Side-chain swaps in a minibinder against a Kordia acyltransferase

The target is an acyltransferase from Kordia, or possibly one domain of it: MNGFLRHNVLRFKIWKYKLLSNNTNTIGKPKRIQPLLLEGDGNIQFGNNVSFGILRSPYLFSGYGYIEARGKSVVVSFEESVAINNSCVITAEKKITICKNTVIGYNCHISDSSFHNLDIDKRHETDPDPQEVYIDENVFIGNNVTILKGVKLGKNVVVGSGAIVTKSFPDNVVVAGVPAKIVSEIPLKN

The starting design is a 65-residue minibinder: GILILRFEHDGKDYELEFDEDDDGEFIVRLRINGEEEKVLDLEEQKSVLLLIEDDFDEIVIENER

Co-folded model of the target and the binder:
């Protein structure tokens, strides 16, 4: 029940991964419940009350959160009160924005690039056309979700666990599946 | 509770104390052989991490041989 040893191992790892992070353009101070690695030459921005990790959730001890902003003009931003569960990966070559009050389940992968050229002759080159990802306010993303480049999720969207999101969705819908599609609407208050 | 890590290296007893400021940033204090306490800056923290990692790697290599 009491995790004194587990807590101390976790704090040591949080310290270690903070020292290993090579990003020097970080603004804001997220709450690190799990180890968090910040990488790349770009800009990583945290609003107030942003948190990474959950003590009673899978992958707490086996993984770490990973945020990479590749290149000086790249921006990854987390607005106020965004909460991200264990071992999520967020990698940008252009821009990823996660707006306030959004919550994200464990082991999610969000990228604005395919990181490799789709041309059969150029597989070792990066994506020539990365596309912004924008996740609006109060979105709920379930566990094990993958979000591909160019996706824009409207306010209050719910993404079912295990979904692969390949397209943008408007406000107030529930999406699920591979590929994700609208499965219901969220009732509006009158 | 303050996290305290103790280990021995080169015949010296190291004690690292991990505290946090109001912003949640680590304050790391080092004491060697129970003597002078020093607050470590970022580069000193990296040096201590490398020291810890080198000892563990060497021990693992010796056990395999």
């Amino acid at each position: 029940m009491n995790g004194f040893l587990r807590h101390n191992v976790l704090r040591f790892k949080i310290w270690k991964y903070k020292l290993l992070s090579n990003n020097t353009n970080t603004i804001g101070k997220p709450k690190r419940i799990q180890p968090l690695l910040l990488e790349g030459d770009g800009n990583i921005q945290f609003g107030n009350n942003v948190s990474f990790g959950i003590l009673r959730s899978p992958y707490l001890f086996s993984g770490y959160g990973y945020i990479e902003a590749r290149g000086k003009s790249v921006v990854v931003s987390f607005e106020e009160s965004v909460a991200i569960n264990n071992s999520c990966v967020i990698t940008a070559e252009k821009k990823i924005t996660i707006c306030k009050n959004t919550v994200i389940g464990y082991n999610c992968h969000i990228s604005d690039s395919s990181f490799h050229n789709l041309d059969i002759d150029k597989r070792h080159e990066t994506d020539p056309d990365p596309q912004e990802v924008y996740i609006d306010e109060n979105v709920f993303i379930g566990n094990n979700v993958t979000i591909l480049k160019g996706v824009k999720l409207g306010k209050n969207v719910v993404v079912g666990s295990g979904a692969i999101v390949t397209k943008s969705f408007p406000d107030n819908v529930v999406v699920a599946g591979v590929p994700a599609k609208i499965v219901s609407e969220i009732p509006l208050k009158n | 509770g303050i996290l305290i890590l103790r280990f021995e290296h080169d015949g010296k007893d190291y004690e690292l104390e991990f505290d946090e400021d109001d912003d949640g940033e680590f304050i790391v204090r080092l004491r060697i052989n129970g003597e002078e306490e020093k607050v470590l800056d970022l580069e000193e923290q990296k040096s201590v991490l490398l020291l810890i990692e080198d000892d563990f790697d060497e021990i693992v290599i010796e056990n395999e041989r």

Nothing here is measured in an experiment; every structure and binding effect is a computational prediction.

The binder lays its strands and helix against a helical stretch of the target. Its Phe18, Phe26, Val28 and Leu49 gather around target Trp15, to which its Gln45 makes a hydrogen bond, while its Leu5 and Ile52 cover target Phe12. Binder Glu20, Asp23, Glu25 and Glu53 form salt bridges with target Arg11, Lys29, Lys18 and Lys16, respectively. Each step is made from, and compared with, the incumbent: the best design so far.

1. I2E/Q45N is predicted to impair binding. In the incumbent, Ile2 only grazes target Arg11, whereas Gln45 hydrogen-bonds to target Trp15 and rests against Leu19. The shorter asparagine may not reach as far, but the variant cannot be placed reliably, so this remains a guess. The starting design stays.

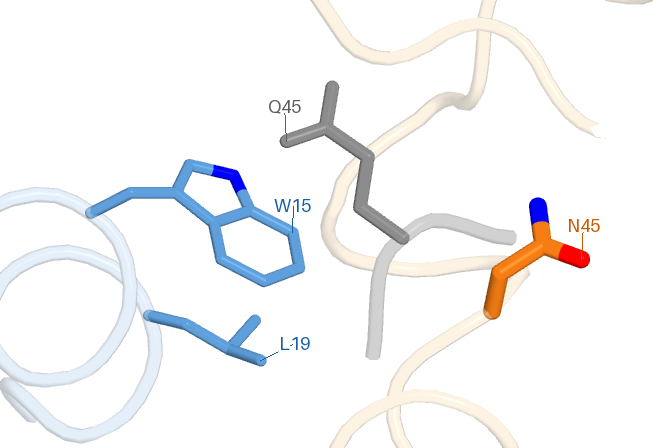
Q45N beside target Trp15 and Leu19, with the old side chain gray, the new one orange and target residues blue. Dashes in these pictures mark polar contacts in a single prediction; the text follows the consensus of the predictions, so the two can differ.

2. F18L/D55N is favored by the calculation and becomes the incumbent. Binder Leu18 keeps the backbone hydrogen bond to target Arg11 and the packing against Trp15; position 55 makes no lasting contact either way. Binder Leu16 now reaches target Trp15, and binder Asn63 hydrogen-bonds to target Asn8. Perhaps the smaller leucine lets the sheet settle closer.

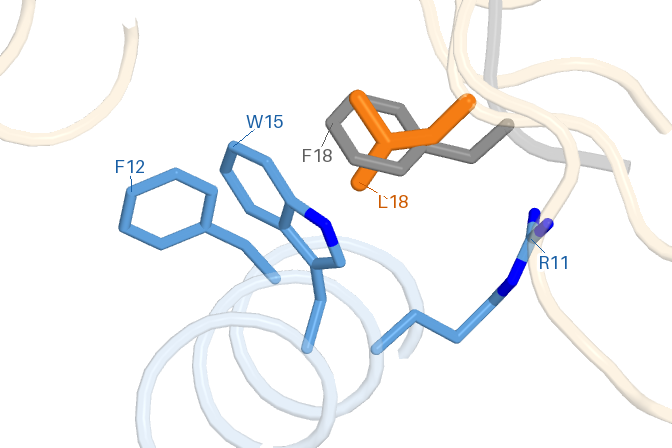
F18L with target Arg11, Phe12 and Trp15.

3. With E25D/F56M/I61F, the design is predicted to bind more tightly, and the swaps are kept. Binder Asp25 pairs with target Lys29 as well as Lys18. Binder Phe61 extends beyond target Asn8 to the rings of Phe4 and Phe12, while position 56 has no stable contact at this stage. Better charge pairing, added aromatic packing or both could be responsible.

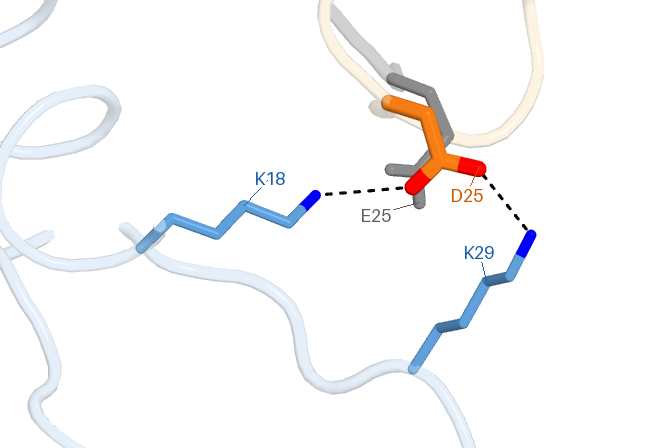
E25D with target Lys18 and Lys29.

4. D25W/E53S is far less likely to bind, by the model, and is dropped. It removes the carboxylates that pair binder Asp25 with target Lys18 and Lys29, and binder Glu53 with target Lys16. No dependable binding arrangement emerges. Lost charge pairing is a plausible cause, as is the bulk of tryptophan.

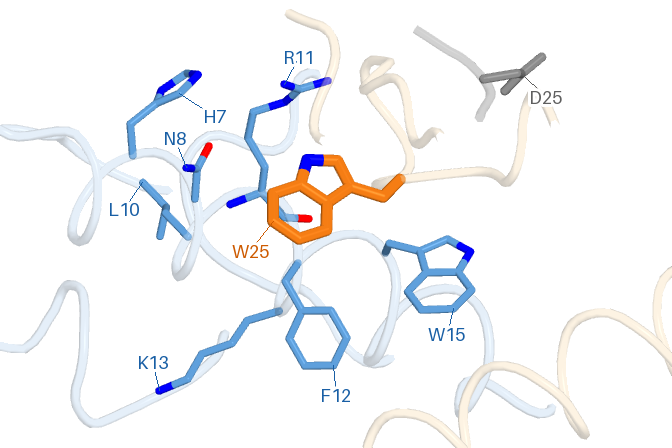
D25W, with the variant laid onto the earlier design's pose and target residues including Arg11, Phe12 and Trp15 drawn.

5. L18I/L42F/E62Q leaves predicted binding about the same, so the incumbent stands. Binder Ile18 still meets target Trp15, binder Phe42 leans more fully on target Leu19, and position 62 still skims target Phe4. Any gain may be offset as binder Leu16 leaves target Trp15 and binder Asp23 loses its bridge to target Lys29.

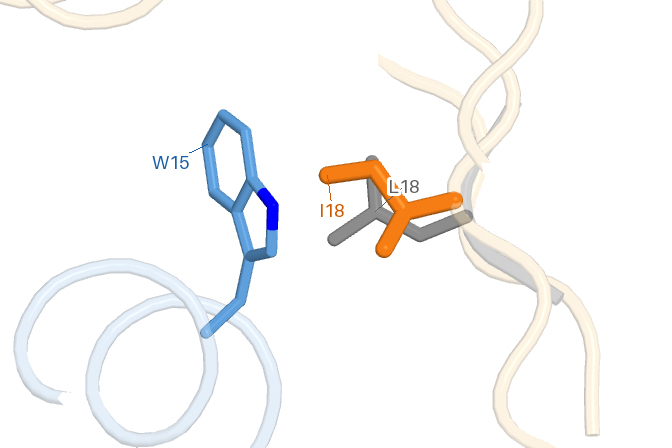
L18I beside target Trp15.

6. D25H/F26I is strongly disfavored by the calculation and is discarded. The incumbent's Asp25 bridges target Lys18 and Lys29, and its Phe26 spans target Ile14, Trp15 and Lys18. Histidine lacks the negative charge and isoleucine the broad ring. Either loss could matter, but the variant's placement is too uncertain to tell.

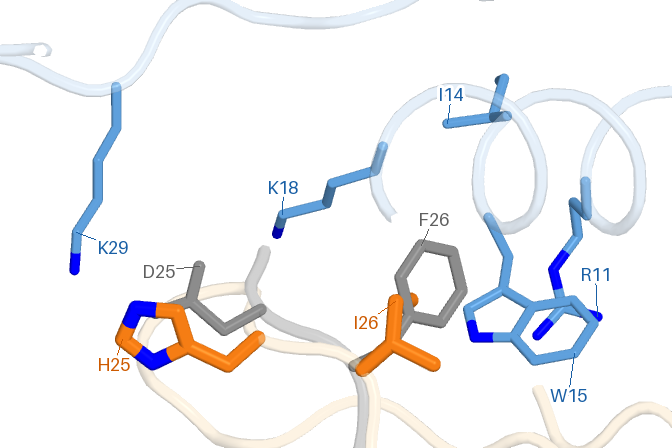
F26I and D25H with target Arg11, Ile14, Trp15, Lys18 and Lys29.

7. The L3I/F26M/N63M variant is predicted to bind much more weakly and is set aside. Binder Leu3 touches target Asn8, Arg11 and Phe12, but isoleucine only brushes Asn8. Binder Met26 retains only target Trp15, and position 63 shifts from target Phe4 to target Leu5. Salt bridges from binder Asp23 to target Lys29 and binder Asp25 to target Lys18 also vanish, suggesting that altered packing unsettles nearby charge pairs.

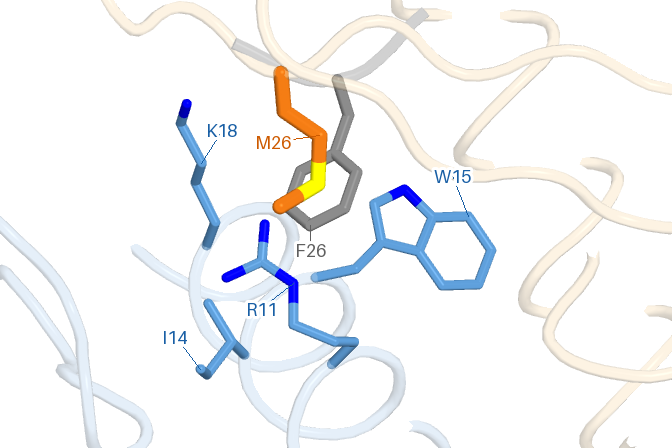
F26M with target Arg11, Ile14, Trp15 and Lys18.

8. L16F/L49I makes binding less likely, by the model, and is not kept. Binder Phe16 loses leucine's hold on target Trp15. Binder Ile49 keeps target Trp15 and Lys16 but gives up Phe12 and Leu19. Although binder Glu53 adds packing against target Lys16, the hydrophobic fit seems poorer: even isomers such as leucine and isoleucine fill space differently.

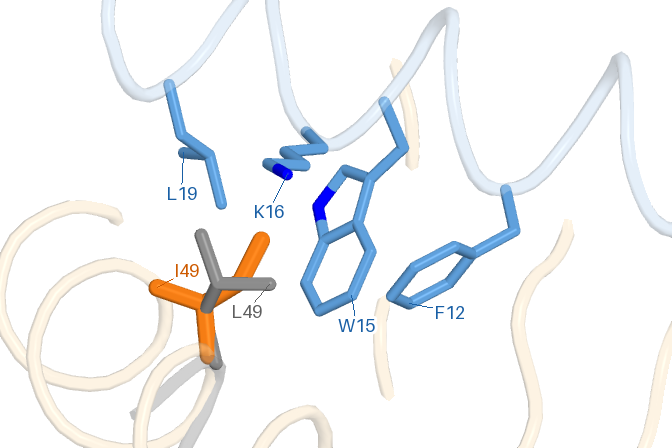
L49I with target Phe12, Trp15, Lys16 and Leu19.

9. D23E/V28W is predicted to impair binding severely, and the incumbent remains. Beforehand, binder Asp23 pairs with target Lys29 and binder Val28 sits against target Trp15; afterward, the model finds no convincing fit. Glutamate preserves the charge, so crowding by the new tryptophan is a reasonable suspect, though it is not tested alone.

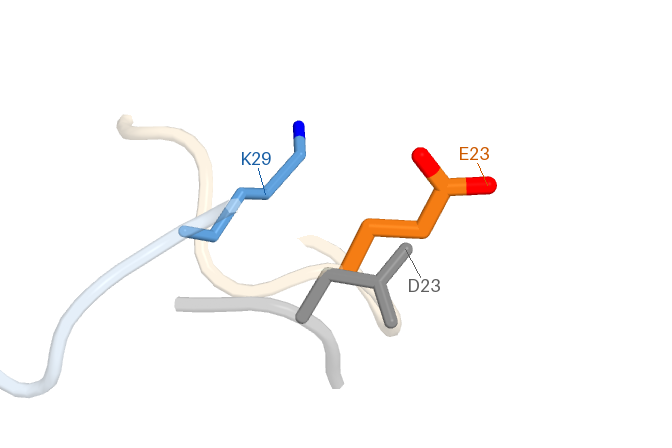
D23E beside target Lys29.

10. K46R/E62S/R65N is neither favored nor disfavored by the calculation and is not adopted. Binder Arg46 lies against target Leu19 and hydrogen-bonds to its backbone, where lysine hardly touched. Position 62 still grazes target Phe4, and position 65 stays unengaged. An extra modelled hydrogen bond need not make a better design.

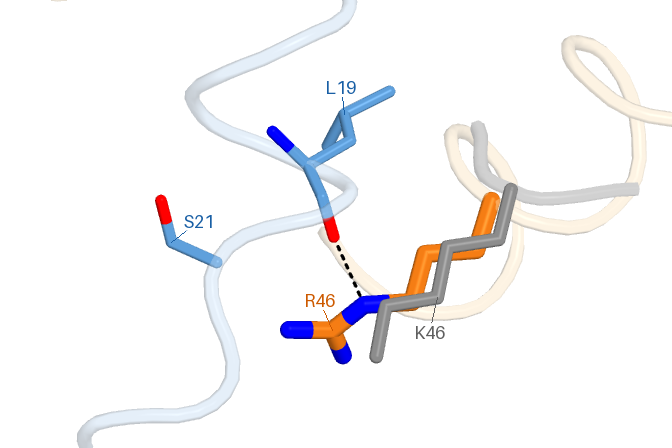
K46R with target Leu19 and Ser21.

11. G1S/L51V is predicted to improve binding and is carried forward. Binder Ser1 loses glycine's backbone hydrogen bond to target Arg11, position 51 has no regular partner on the target before or after, and binder Phe26 slips off target Ile14. These contacts do not explain the gain.

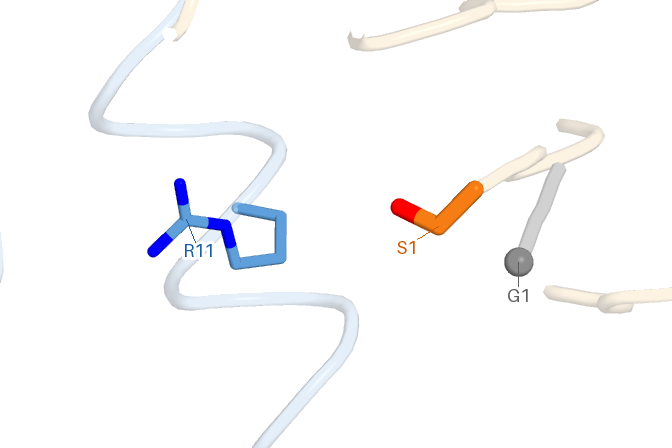
G1S with target Arg11.

12. With F26E/N63I, the design is predicted to bind more weakly, so the incumbent holds. Binder Glu26 still touches target Trp15 and Lys18 and adds a salt bridge to the latter, but binder Gly24 loses its backbone hydrogen bond to that lysine. Binder Ile63 trades a hydrogen bond to target Asn8 for packing against His7 and Asn8. Other contacts appear too, yet the lost hydrogen bonds or the missing aromatic ring may count for more.

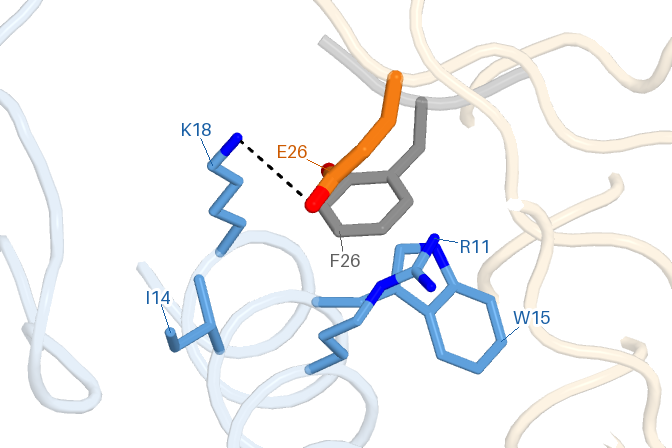
F26E with target Arg11, Ile14, Trp15 and Lys18.

13. Q45M/E62F is heavily disfavored by the calculation and is dropped. Binder Met45 still rests on target Trp15 and Leu19 but lacks glutamine's hydrogen bond, while position 62 remains marginal. Despite new packing against target Leu19 and Leu20, binder Glu20 loses its bridge to target Arg11, and binder Leu49 and Phe61 leave target Trp15 and Phe12, respectively. The glutamine's bond may keep the surfaces aligned.

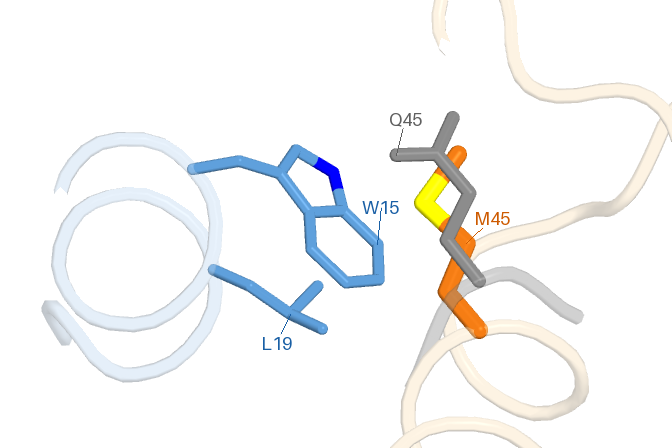
Q45M beside target Trp15 and Leu19.

14. L49P/E62R makes binding far less likely, by the model, and is rejected. The incumbent's Leu49 nestles among target Phe12, Trp15, Lys16 and Leu19, whereas its Glu62 scarcely reaches target Phe4. The variant has no trustworthy placement. Proline lacks a backbone amide hydrogen, so it probably disrupts the binder's helix as well as removing leucine's packing.

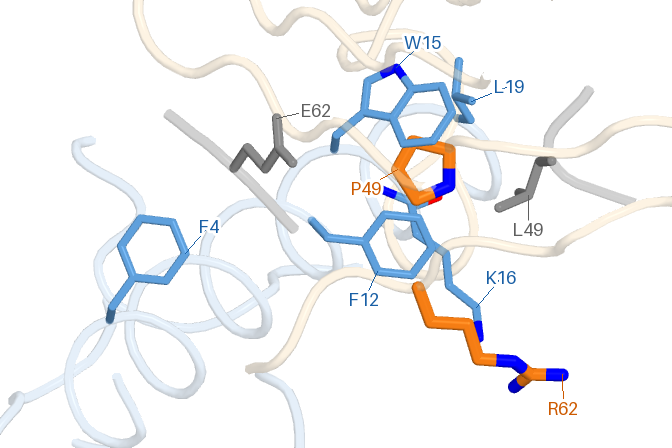
L49P and E62R, with the variant laid onto the earlier design's pose, beside target Phe4, Phe12, Trp15, Lys16 and Leu19.

15. For L3D/V28L/F61W, the prediction is much weaker binding, and the incumbent stays. Binder Asp3 moves from target Asn8 and Phe12 to His7 and Arg11, binder Trp61 makes no lasting contact, and binder Leu28 still meets target Trp15. Some contacts form elsewhere, but binder Leu49, Ile52 and Met56 all leave target Phe12. Uncovering that ring is a likely cost.

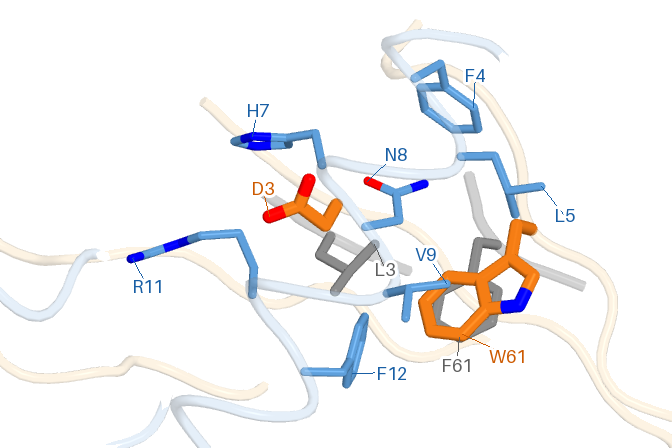
L3D and F61W with target residues including Phe4, His7, Asn8, Arg11 and Phe12.

16. S47K/I59V is more likely to bind, by the model, and becomes the incumbent. Neither binder position, 47 in the helix or 59 in a loop, engages the target consistently before or after. The contacts offer no explanation, though an effect on the binder's own fold is possible.

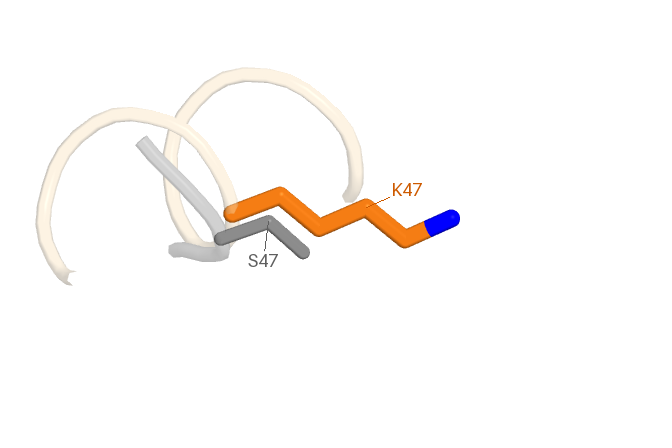
S47K, with no target residue near enough to draw.

17. L42I/L49F is predicted to impair binding sharply and is discarded. Binder Phe49 touches the same target residues as leucine, binder Ile42 gains packing against target Leu19, and binder Ser1 makes a backbone hydrogen bond to target Arg11. However, binder Glu53 loses its bridge to target Lys16. The larger ring may distort a site that suits leucine.

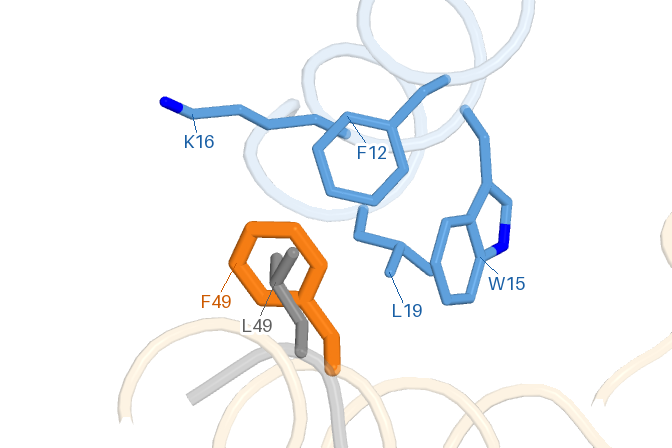
L49F with target Phe12, Trp15, Lys16 and Leu19.

18. D10E/D54E leaves predicted binding essentially unchanged, and the incumbent is retained. Both swaps lengthen an acidic binder side chain, one in a loop and one in the helix, with no persistent target contact before or after. That outcome fits a conservative change outside the interface.

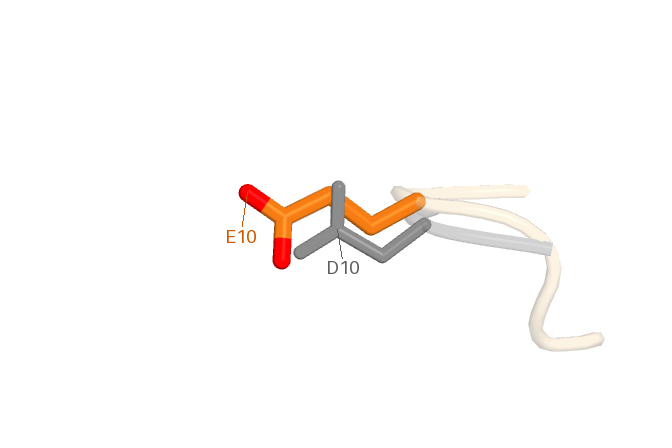
D10E, with no target residue near enough to draw.

The best design overall comes from step 16 and is predicted to bind far more tightly than the start. It carries G1S/F18L/E25D/S47K/L51V/D55N/F56M/I59V/I61F, and its interface is modelled with confidence.

Its sequence is: SILILRFEHDGKDYELELDEDDDGDFIVRLRINGEEEKVLDLEEQKKVLLVIEDNMDEVVFENER

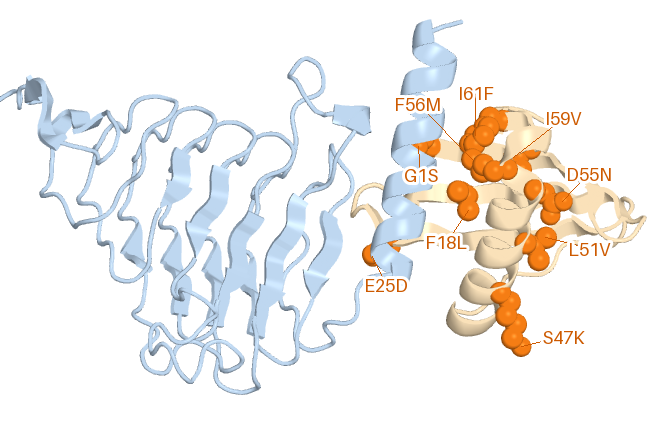
The whole final complex, with the target pale blue, the binder pale orange and side chains that differ from the start as orange spheres.

The predictions favor a close hydrophobic fit around target Phe12 and Trp15. Binder Leu3, Leu5, Met56 and Phe61 cover the phenylalanine, binder Leu16, Leu18, Phe26 and Val28 surround the tryptophan, and binder Leu49 and Ile52 touch both. The preferred pattern has leucine at 3 and 49, phenylalanine at 26 and 61, a medium aliphatic side chain at 18 and a compact one at 28.

Around this core, the predictions favor acids facing the target's basic residues: binder Glu20 for target Arg11, binder Asp25 for target Lys18 and Lys29, and binder Glu53 for target Lys16. The amides of binder Gln45 and Asn63 add hydrogen bonds to target Trp15 and Asn8, respectively.

Because the swaps come in groups, each single-position preference is an inference. With that caution, the calculations argue against removing the acids at binder positions 25 and 53, replacing its Phe26 or Gln45, changing the shape of its Leu3 or Leu49, or putting tryptophan at 28 or 61.